The target is a methylated-DNA-[protein]-cysteine S-methyltransferase DNA binding domain-containing protein from Actinomycetes.

Target sequence: MADALPPLVEAVLDVVEAIPPGRVMSYGQIGELVGVGPRRVGNVMSTYGALMPWWRVVRADGRLATGHEQRALQHLQSERTALVSGGFRVDMALARHIPA

Starting binder sequence: DRLRERDRRRARRAIEAVARELERRSSAAARARSRSIRRIARRAPGISRSNVVEAEAALRELARRYPDDDRLYRLGRPFRALRELLRDLRRR

Modelled complex:
């Protein structure tokens, strides 16, 4: 039995799927766009994030997804995303995606 | 429950992409799921709205069951295509 995804979940997934390689968005940024808090965005990512470019969703200070930092780093490096030295933080000034 | 021809092509492309990605996995369960999904894609003009619902739901179940699988992101585009198709169908 398969029910339609709730509209807010769909909106979050659409925003994440549209983040281009080399760019990132924070949980808060996504939440502001879709009208929910960053915790709700985090819950969507924990449930469905495996089907998404999940490494492009980061914390507001650029820190990578908790528990997945090495895997996220590999993806971000392959996409040439700007990183702060030390490797576990995105340079948000350079890499933050601003949807149109 | 019958789809228009353009929607069948959208569904077939997405479902075949899912099947192709599942075939790259070595587990027997993933390959069996791929064969089942691929049979749906090959049944033109038989692909139905129910088949699209079933395929989209299968992807959601994969994400729930295997949240740490680092290869599932490759299904993102077909997942989006199926979601968009279902949204379009609900508007009719």
């Amino acid at each position: 039995m398969a029910d339609a995804l709730p509209p807010l979940v769909e909106a979050v997934l659409d925003v994440v799927e549209a983040i281009p390689p080399g760019r990132v968005m924070s949980y808060g940024q996504i939440g502001e766009l879709v009208g929910v808090g960053p915790r709700r965005v985090g819950n969507v990512m924990s449930t469905y994030g495996a089907l998404m470019p999940w490494w492009r969703v980061v914390r507001a200070d650029g820190r990578l997804a908790t528990g997945h930092e090495q895997r996220a780093l590999q993806h971000l490096q392959s996409e040439r995303t700007a990183l702060v030295s030390g490797g576990f933080r995105v340079d948000m000034a350079l890499a933050r995606h601003i949807p149109a | 429950d019958r789809l228009r021809e353009r929607d069948r092509r959208r569904a077939r492309r997405a479902i075949e992409a899912v099947a192709r990605e599942l075939e790259r996995r070595s587990s027997a369960a993933a390959r069996a799921r791929s064969r089942s999904i691929r049979r749906i894609a090959r049944r033109a003009p038989g692909i139905s709205r129910s088949n699209v619902v079933e395929a989209e739901a299968a992807l959601r179940e994969l994400a729930r069951r295997y949240p740490d699988d680092d290869r599932l992101y490759r299904l993102g585009r077909p997942f989006r295509a199926l979601r968009e198709l279902l949204r379009d169908l609900r508007r009719r």

All structures and binding effects described here come from computation, and none has been measured.

The first mutant carries D68E in the binder, and it ranks worse than the starting design. Binder D68 sits in the loop between helices 3 and 4, where it makes a backbone hydrogen bond to target R71. Glutamate keeps that bond and the negative charge, and its longer side chain reaches target H68. Binder R80 also gains a salt bridge to target E17. These contacts do not explain the decline, and the start remains the current lead.

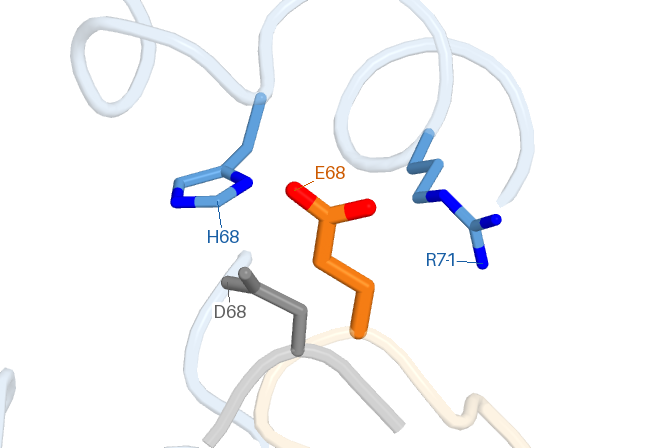
Binder edit D68E near target H68 and R71, with the old side chain in gray, the new one in orange and target residues in blue. These views use one predicted model apiece and draw its polar contacts as dashes; a bond that most other predictions lack is treated as absent in the text.

With L72A/F79A, the modelled interface deteriorates sharply. Both residues belong to binder helix 4: L72 rests against target A50, and F79 lies on a hydrophobic patch formed by target L13, L51 and M52. The mutant cannot be placed reliably on the target. Cutting both side chains down to methyl groups probably removes too much nonpolar contact, although the loss cannot be divided between them.

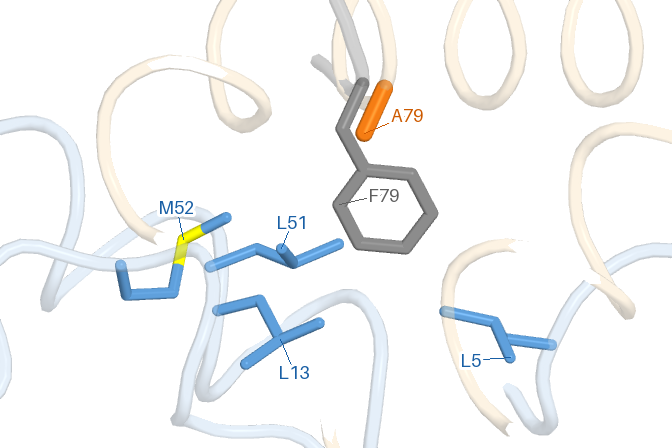
The binder's F79A edit beside target L5, L13, L51 and M52.

A63T/R90L ranks far worse. In the current lead, A63 on binder helix 3 lies against target L51, and R90, near the end of helix 4, touches target A4. No dependable binding arrangement emerges after the edits. Threonine adds a branch and a hydroxyl next to a hydrophobic residue, while leucine removes a charged hydrogen-bond donor. Either could be responsible.

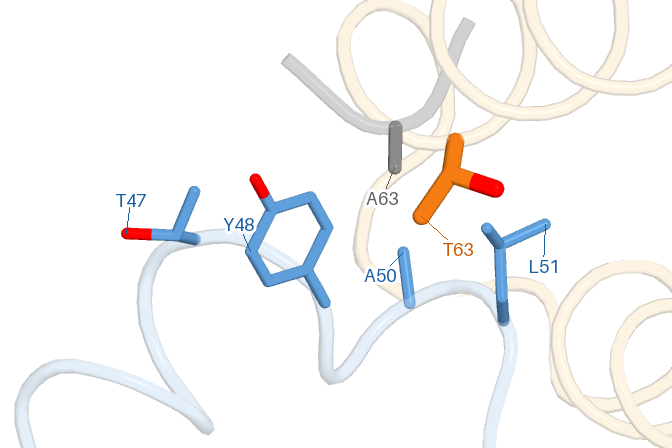
Binder A63T, overlaid on the earlier design's pose, with target T47, Y48, A50 and L51.

The single edit L72R is expected to reduce affinity greatly. The binder's leucine provides a nonpolar partner for target A50, whereas with arginine the model finds no convincing complex. A long, charged side chain is probably a poor match for the methyl group of an alanine, and the positive charge of nearby target R71 may add to the difficulty.

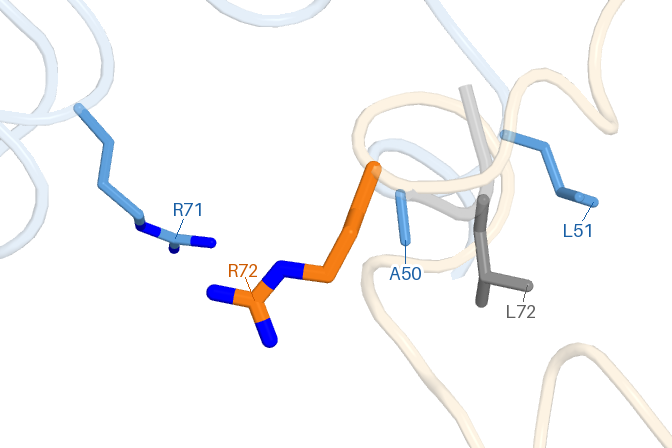
Binder L72R, overlaid on the earlier design's pose, near target A50, L51 and R71.

Next comes R60K/D70V, for which the modelled interaction gets much weaker. R60, on binder helix 3, hydrogen-bonds to the backbone of target D3 and lies along target L5 and Y48. Binder D70, on helix 4, forms a salt bridge with target R71 and a hydrogen bond to target H75. The mutant's placement is too uncertain to give new contacts. Lysine at least retains its predecessor's charge, while valine can make neither of the aspartate's polar interactions. That makes D70V a plausible cause, but the pair does not isolate it.

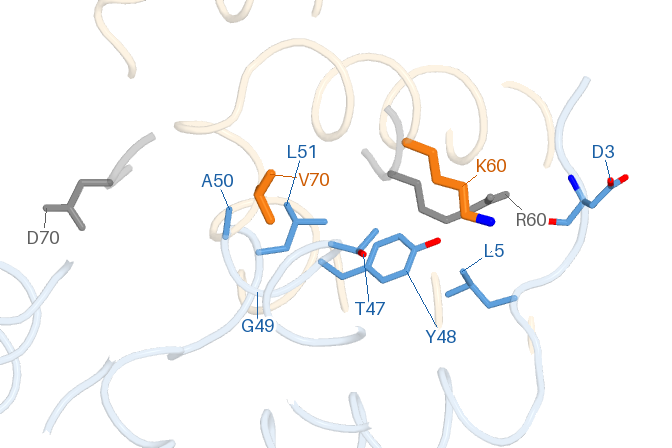
Binder R60K/D70V, overlaid on the earlier design's pose, with target residues including D3, L5, Y48 and L51.

The R64Q/L72I mutant ranks worse. On binder helix 3, R64 only grazes target T47, and glutamine settles against it more fully. Isoleucine at binder position 72 keeps the contact with target A50 and adds target L51. Elsewhere, new polar contacts form, including a salt bridge from binder R49 to target D3, while binder R60 lets go of target D3 and L5. Closer contact at the edited positions does not ensure a better interface overall, and neither edit can be singled out.

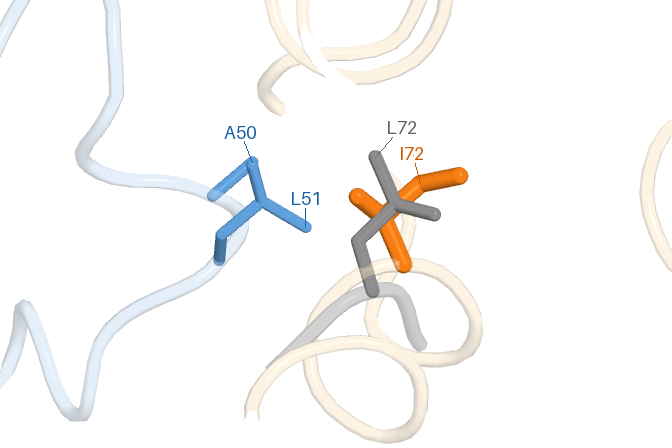
The binder's L72I edit next to target A50 and L51.

Y73F leaves the ranking essentially unchanged. Y73, on binder helix 4, makes a backbone-to-backbone hydrogen bond with target A50 and leans on target W55 and H75. Phenylalanine preserves the hydrogen bond and the W55 contact, and meets target M52 and P53 in place of H75. The hydroxyl therefore seems dispensable when the aromatic ring remains. With no gain, the current lead keeps its tyrosine.

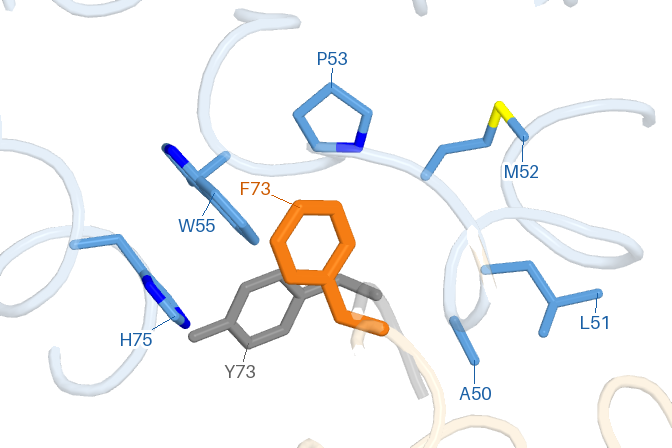
Binder Y73F among target A50, L51, M52, P53, W55 and H75.

For L72Y/F79Y, the modelled interface deteriorates substantially. The binder shifts on the target, and its residue 72 leaves target A50 for M52, P53 and W55. Binder Y79 still touches target L51 and M52 but no longer reaches L13. Some new polar contacts appear, while the hydrogen bonds from binder R60 and D68 to target D3 and R71, respectively, disappear. The extra bulk at 72, a hydroxyl in the hydrophobic patch at 79, or both may displace the helix.

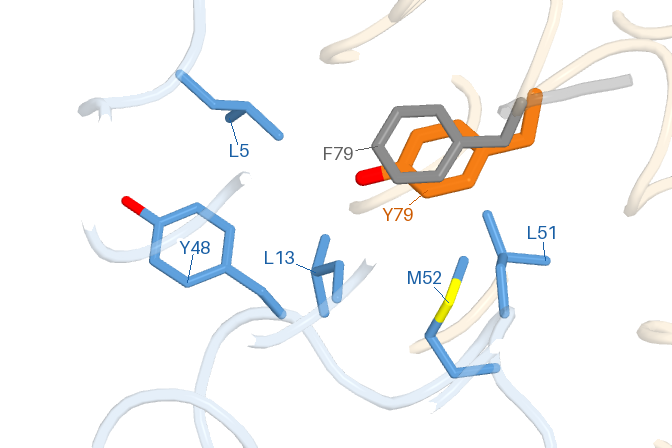
The binder's F79Y edit with target L5, L13, Y48, L51 and M52.

A large reduction in affinity is expected from L59Y/R87A. L59, on binder helix 3, just brushes target L51, and R87, on helix 4, forms salt bridges with target E10 and D14. The model cannot settle on a position for this mutant. Alanine gives up the charge that complements those acids, and tyrosine may be too large for the space beside L51, so there is reason to suspect both edits.

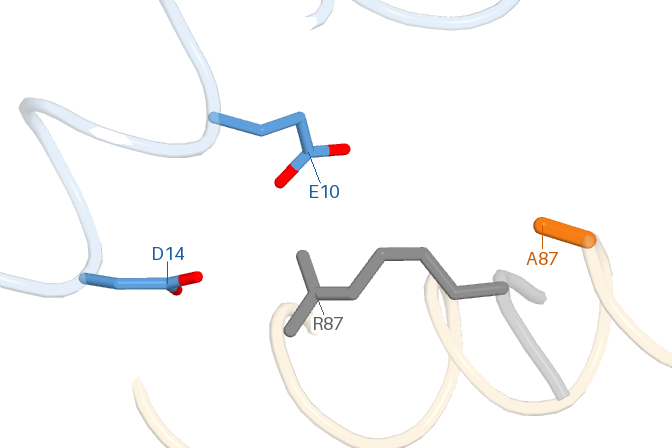
Binder R87A, overlaid on the earlier design's pose, opposite target E10 and D14.

With R60V, the modelled interaction gets stronger. Valine on binder helix 3 gives up the arginine's hydrogen bond to target D3 and its contact with target L5, keeping only target Y48. Other binder residues take over: R49 forms a salt bridge with D3, F79 extends to L5, and R64 comes up against target T47. A compact hydrophobic side chain seems to suit the face of Y48 while leaving room for these neighbours. This mutant becomes the current lead.

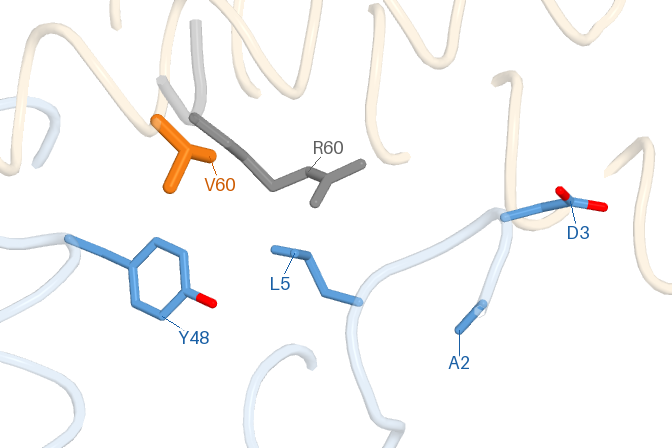
Binder R60V beside target A2, D3, L5 and Y48.

Against that lead, Y73Q/R87E ranks far worse. Binder Y73 now lies against target M52, P53 and W55 while keeping its backbone bond to target A50, and binder R87 still pairs with target E10 and D14. The edits leave no trustworthy model of the complex. One removes an aromatic ring from a nonpolar surface, and the other points a negative charge toward acidic residues. Their separate costs cannot be read from this mutant.

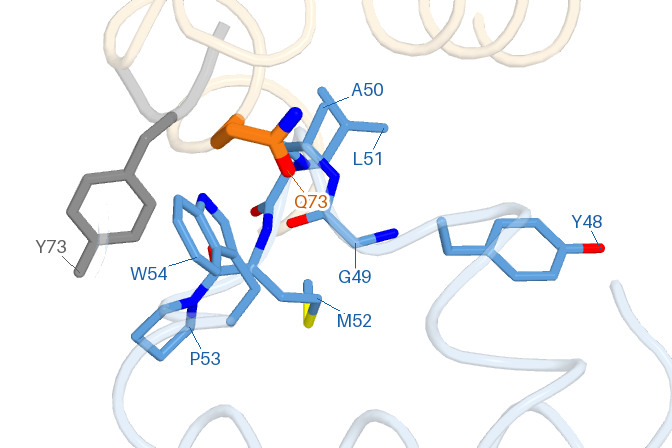
Binder Y73Q, overlaid on the earlier design's pose, along target residues Y48 to W54.

L59I is expected to reduce affinity. In the current lead, binder L59 is in full contact with target L51, and isoleucine keeps that contact. The differences appear on binder helix 4, where L75 gains target L51 and Y73 moves from target M52 and P53 toward target H75. Position 59 may be sensitive to shape, since merely moving a branch closer to the backbone accompanies a rearrangement on the other helix.

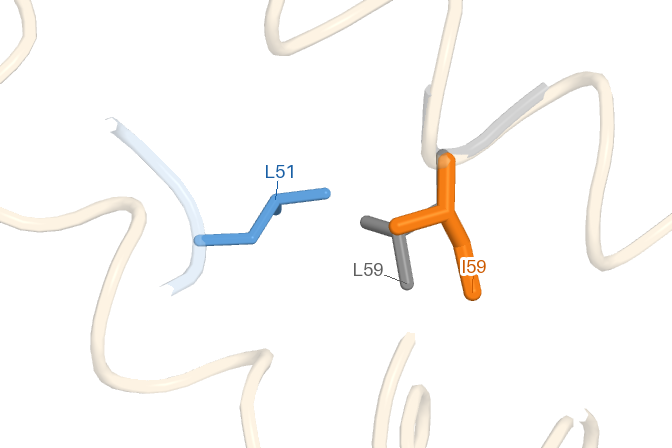
The binder's L59I edit beside target L51.

The modelled interface deteriorates severely with L59Y/R90I. Binder L59 contacts target L51 in the current lead, and binder R90 hydrogen-bonds to the backbone of target L5. No reliable docking remains. Isoleucine has no side-chain donor for that bond, and tyrosine may again crowd L51. Both mutants containing L59Y so far fare badly, but each also loses an interface arginine, so the case against tyrosine is only suggestive.

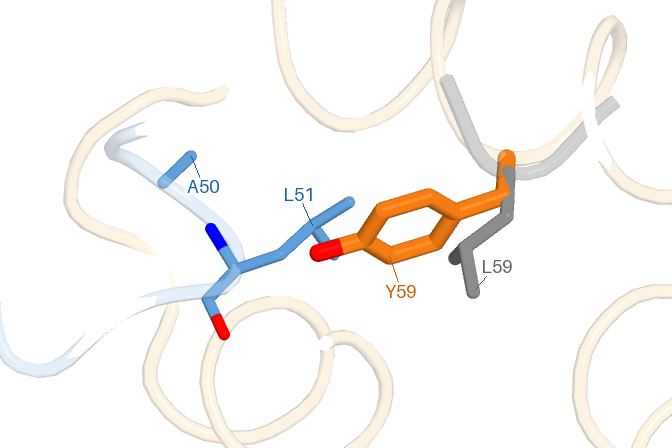
Binder L59Y, overlaid on the earlier design's pose, near target A50 and L51.

Taken alone, Y73Q makes the modelled interaction much weaker. The binder's tyrosine covers target M52, P53 and W55, and with glutamine the binder has no well-defined placement. This edit is thus enough to cause a large decline even with binder R87 intact. Since phenylalanine was tolerated in the starting design, the likely requirement is a broad aromatic surface, which a flexible amide cannot supply.

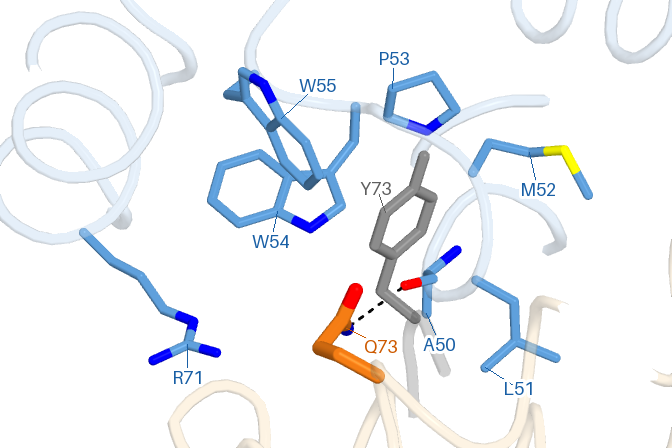
Binder Y73Q with target residues including A50, M52, P53 and W55.

I47P/G76R is expected to enhance affinity. Binder position 47 lies in a loop and has no lasting target contact as either isoleucine or proline. Position 76, on helix 4, only skims target E17 and L51 as either glycine or arginine. The visible gain is a hydrogen bond from binder R90 to the backbone of target A4, so contacts at the edited sites do not explain the result. Proline may stiffen the loop, and replacing glycine may steady the helix, but neither effect is isolated. Both edits join R60V in the current lead.

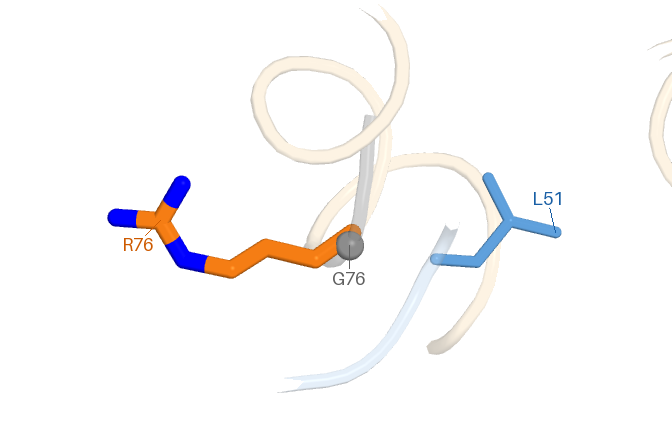
The binder's G76R edit near target L51.

In this new background, Y73Q ranks far worse. The binder moves, and its glutamine holds no consistent contact, whereas tyrosine engaged target A50, M52, P53 and W55. Distant interactions go too: binder E56 leaves target L5, binder L86 leaves target A4, and binder R83 loses its salt bridge to target E17. The ring appears to help position the whole binder.

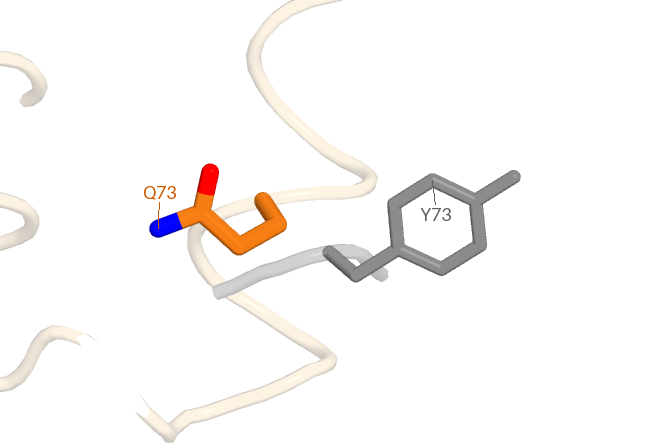
Binder Y73Q, with the old binder laid onto the new pose and no target residue close enough to be drawn.

With A63S, the modelled interaction weakens dramatically. The methyl group of binder A63 sits against target L51, and adding just a hydroxyl leaves the model unable to place the binder with any certainty. A polar group is probably costly to bury against this leucine. That reading also fits the earlier mutant containing A63T.

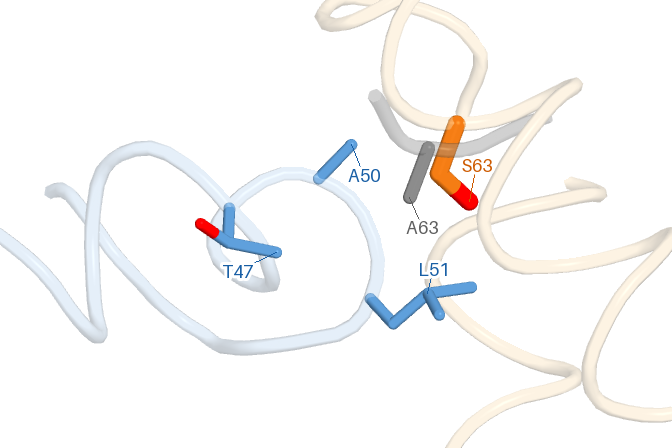
Binder A63S, overlaid on the earlier design's pose, near target T47, A50 and L51.

Y73D is predicted to reduce affinity by a wide margin. Aspartate loses the tyrosine's backbone bond to target A50 and its contacts with target M52, P53 and W55, staying only at the fringe of target A50 and H75. Binder R76 moves onto target L51 and M52, but binder R83 loses target E17, and binder R90 loses its hydrogen bonds to target A4 and L5. Like glutamine, this short, charged residue seems unable to stand in for a ring.

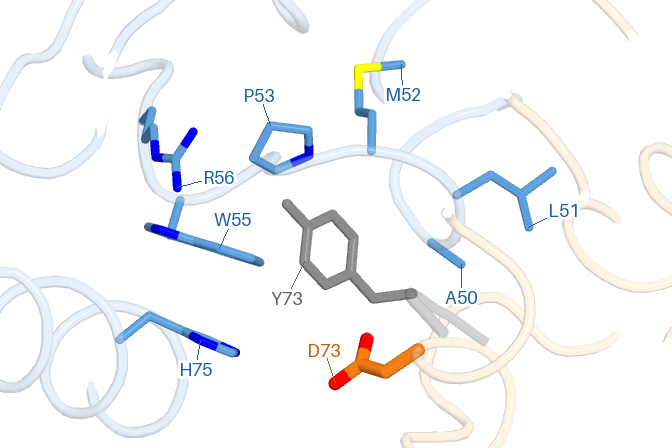
Binder Y73D with target residues including A50, M52, P53, W55 and H75.

V60I ranks about level with the current lead. Both side chains meet target Y48 from binder helix 3. With isoleucine, binder V53 loses touch with target D3 and binder F79 with target L5, at no evident overall cost. The site appears to accept either branched hydrophobic residue, and valine is retained.

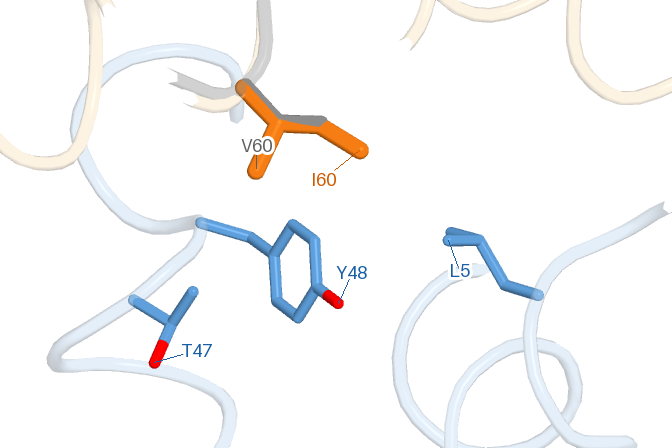
Binder V60I beside target L5, T47 and Y48.

The best design overall combines I47P, R60V and G76R. It ranks far better than the start, and its interface is predicted with confidence.

Final binder sequence: DRLRERDRRRARRAIEAVARELERRSSAAARARSRSIRRIARRAPGPSRSNVVEAEAALVELARRYPDDDRLYRLRRPFRALRELLRDLRRR

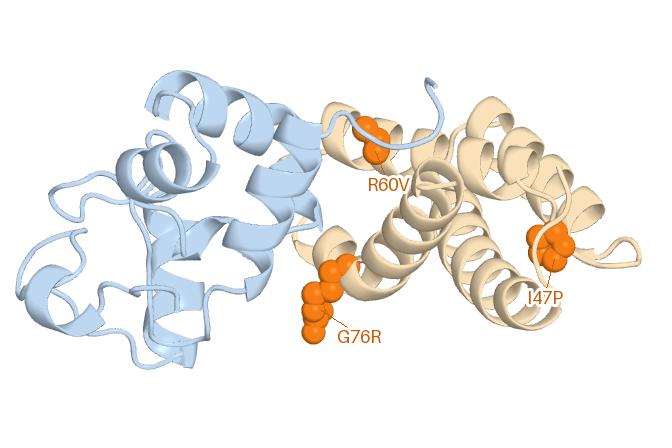
The final complex, with the target in pale blue, the binder in pale orange and side chains that differ from the start as orange spheres.

For this target, the predictions favor a hydrophobic centre presented by binder helices 3 and 4. The clearest preferences are an aromatic ring at binder position 73, tyrosine or phenylalanine, over target M52, P53 and W55, and a small nonpolar alanine at 63 against target L51. Leucine is favored at binder 59 beside L51 and at 72 beside target A50, with valine or isoleucine at 60 against target Y48. Binder F79 spans target L5, L13, L51 and M52, although it was only ever changed together with L72.

Around this centre, the favored design matches the target's charges. Binder R83 and R87 face the acidic target residues E10 and D14, with R83 also reaching E17. Binder R49 pairs with target D3, binder D68 and D70 pair with target R71, and binder R90 bonds to the backbone of target A4 and L5. Support for these roles comes mostly from modelled contacts and combined edits. P47 and R76 are favored as a pair, perhaps for their effect on the binder's own shape.

The predictions argue against replacing the ring at binder 73 with glutamine or aspartate, putting a hydroxyl at 63 or placing a positive charge at 72. Even the conservative edits L59I and D68E are disfavored. With less certainty, it is also best to avoid tyrosine at 59, 72 or 79, and edits that strip or reverse the charges around the hydrophobic centre.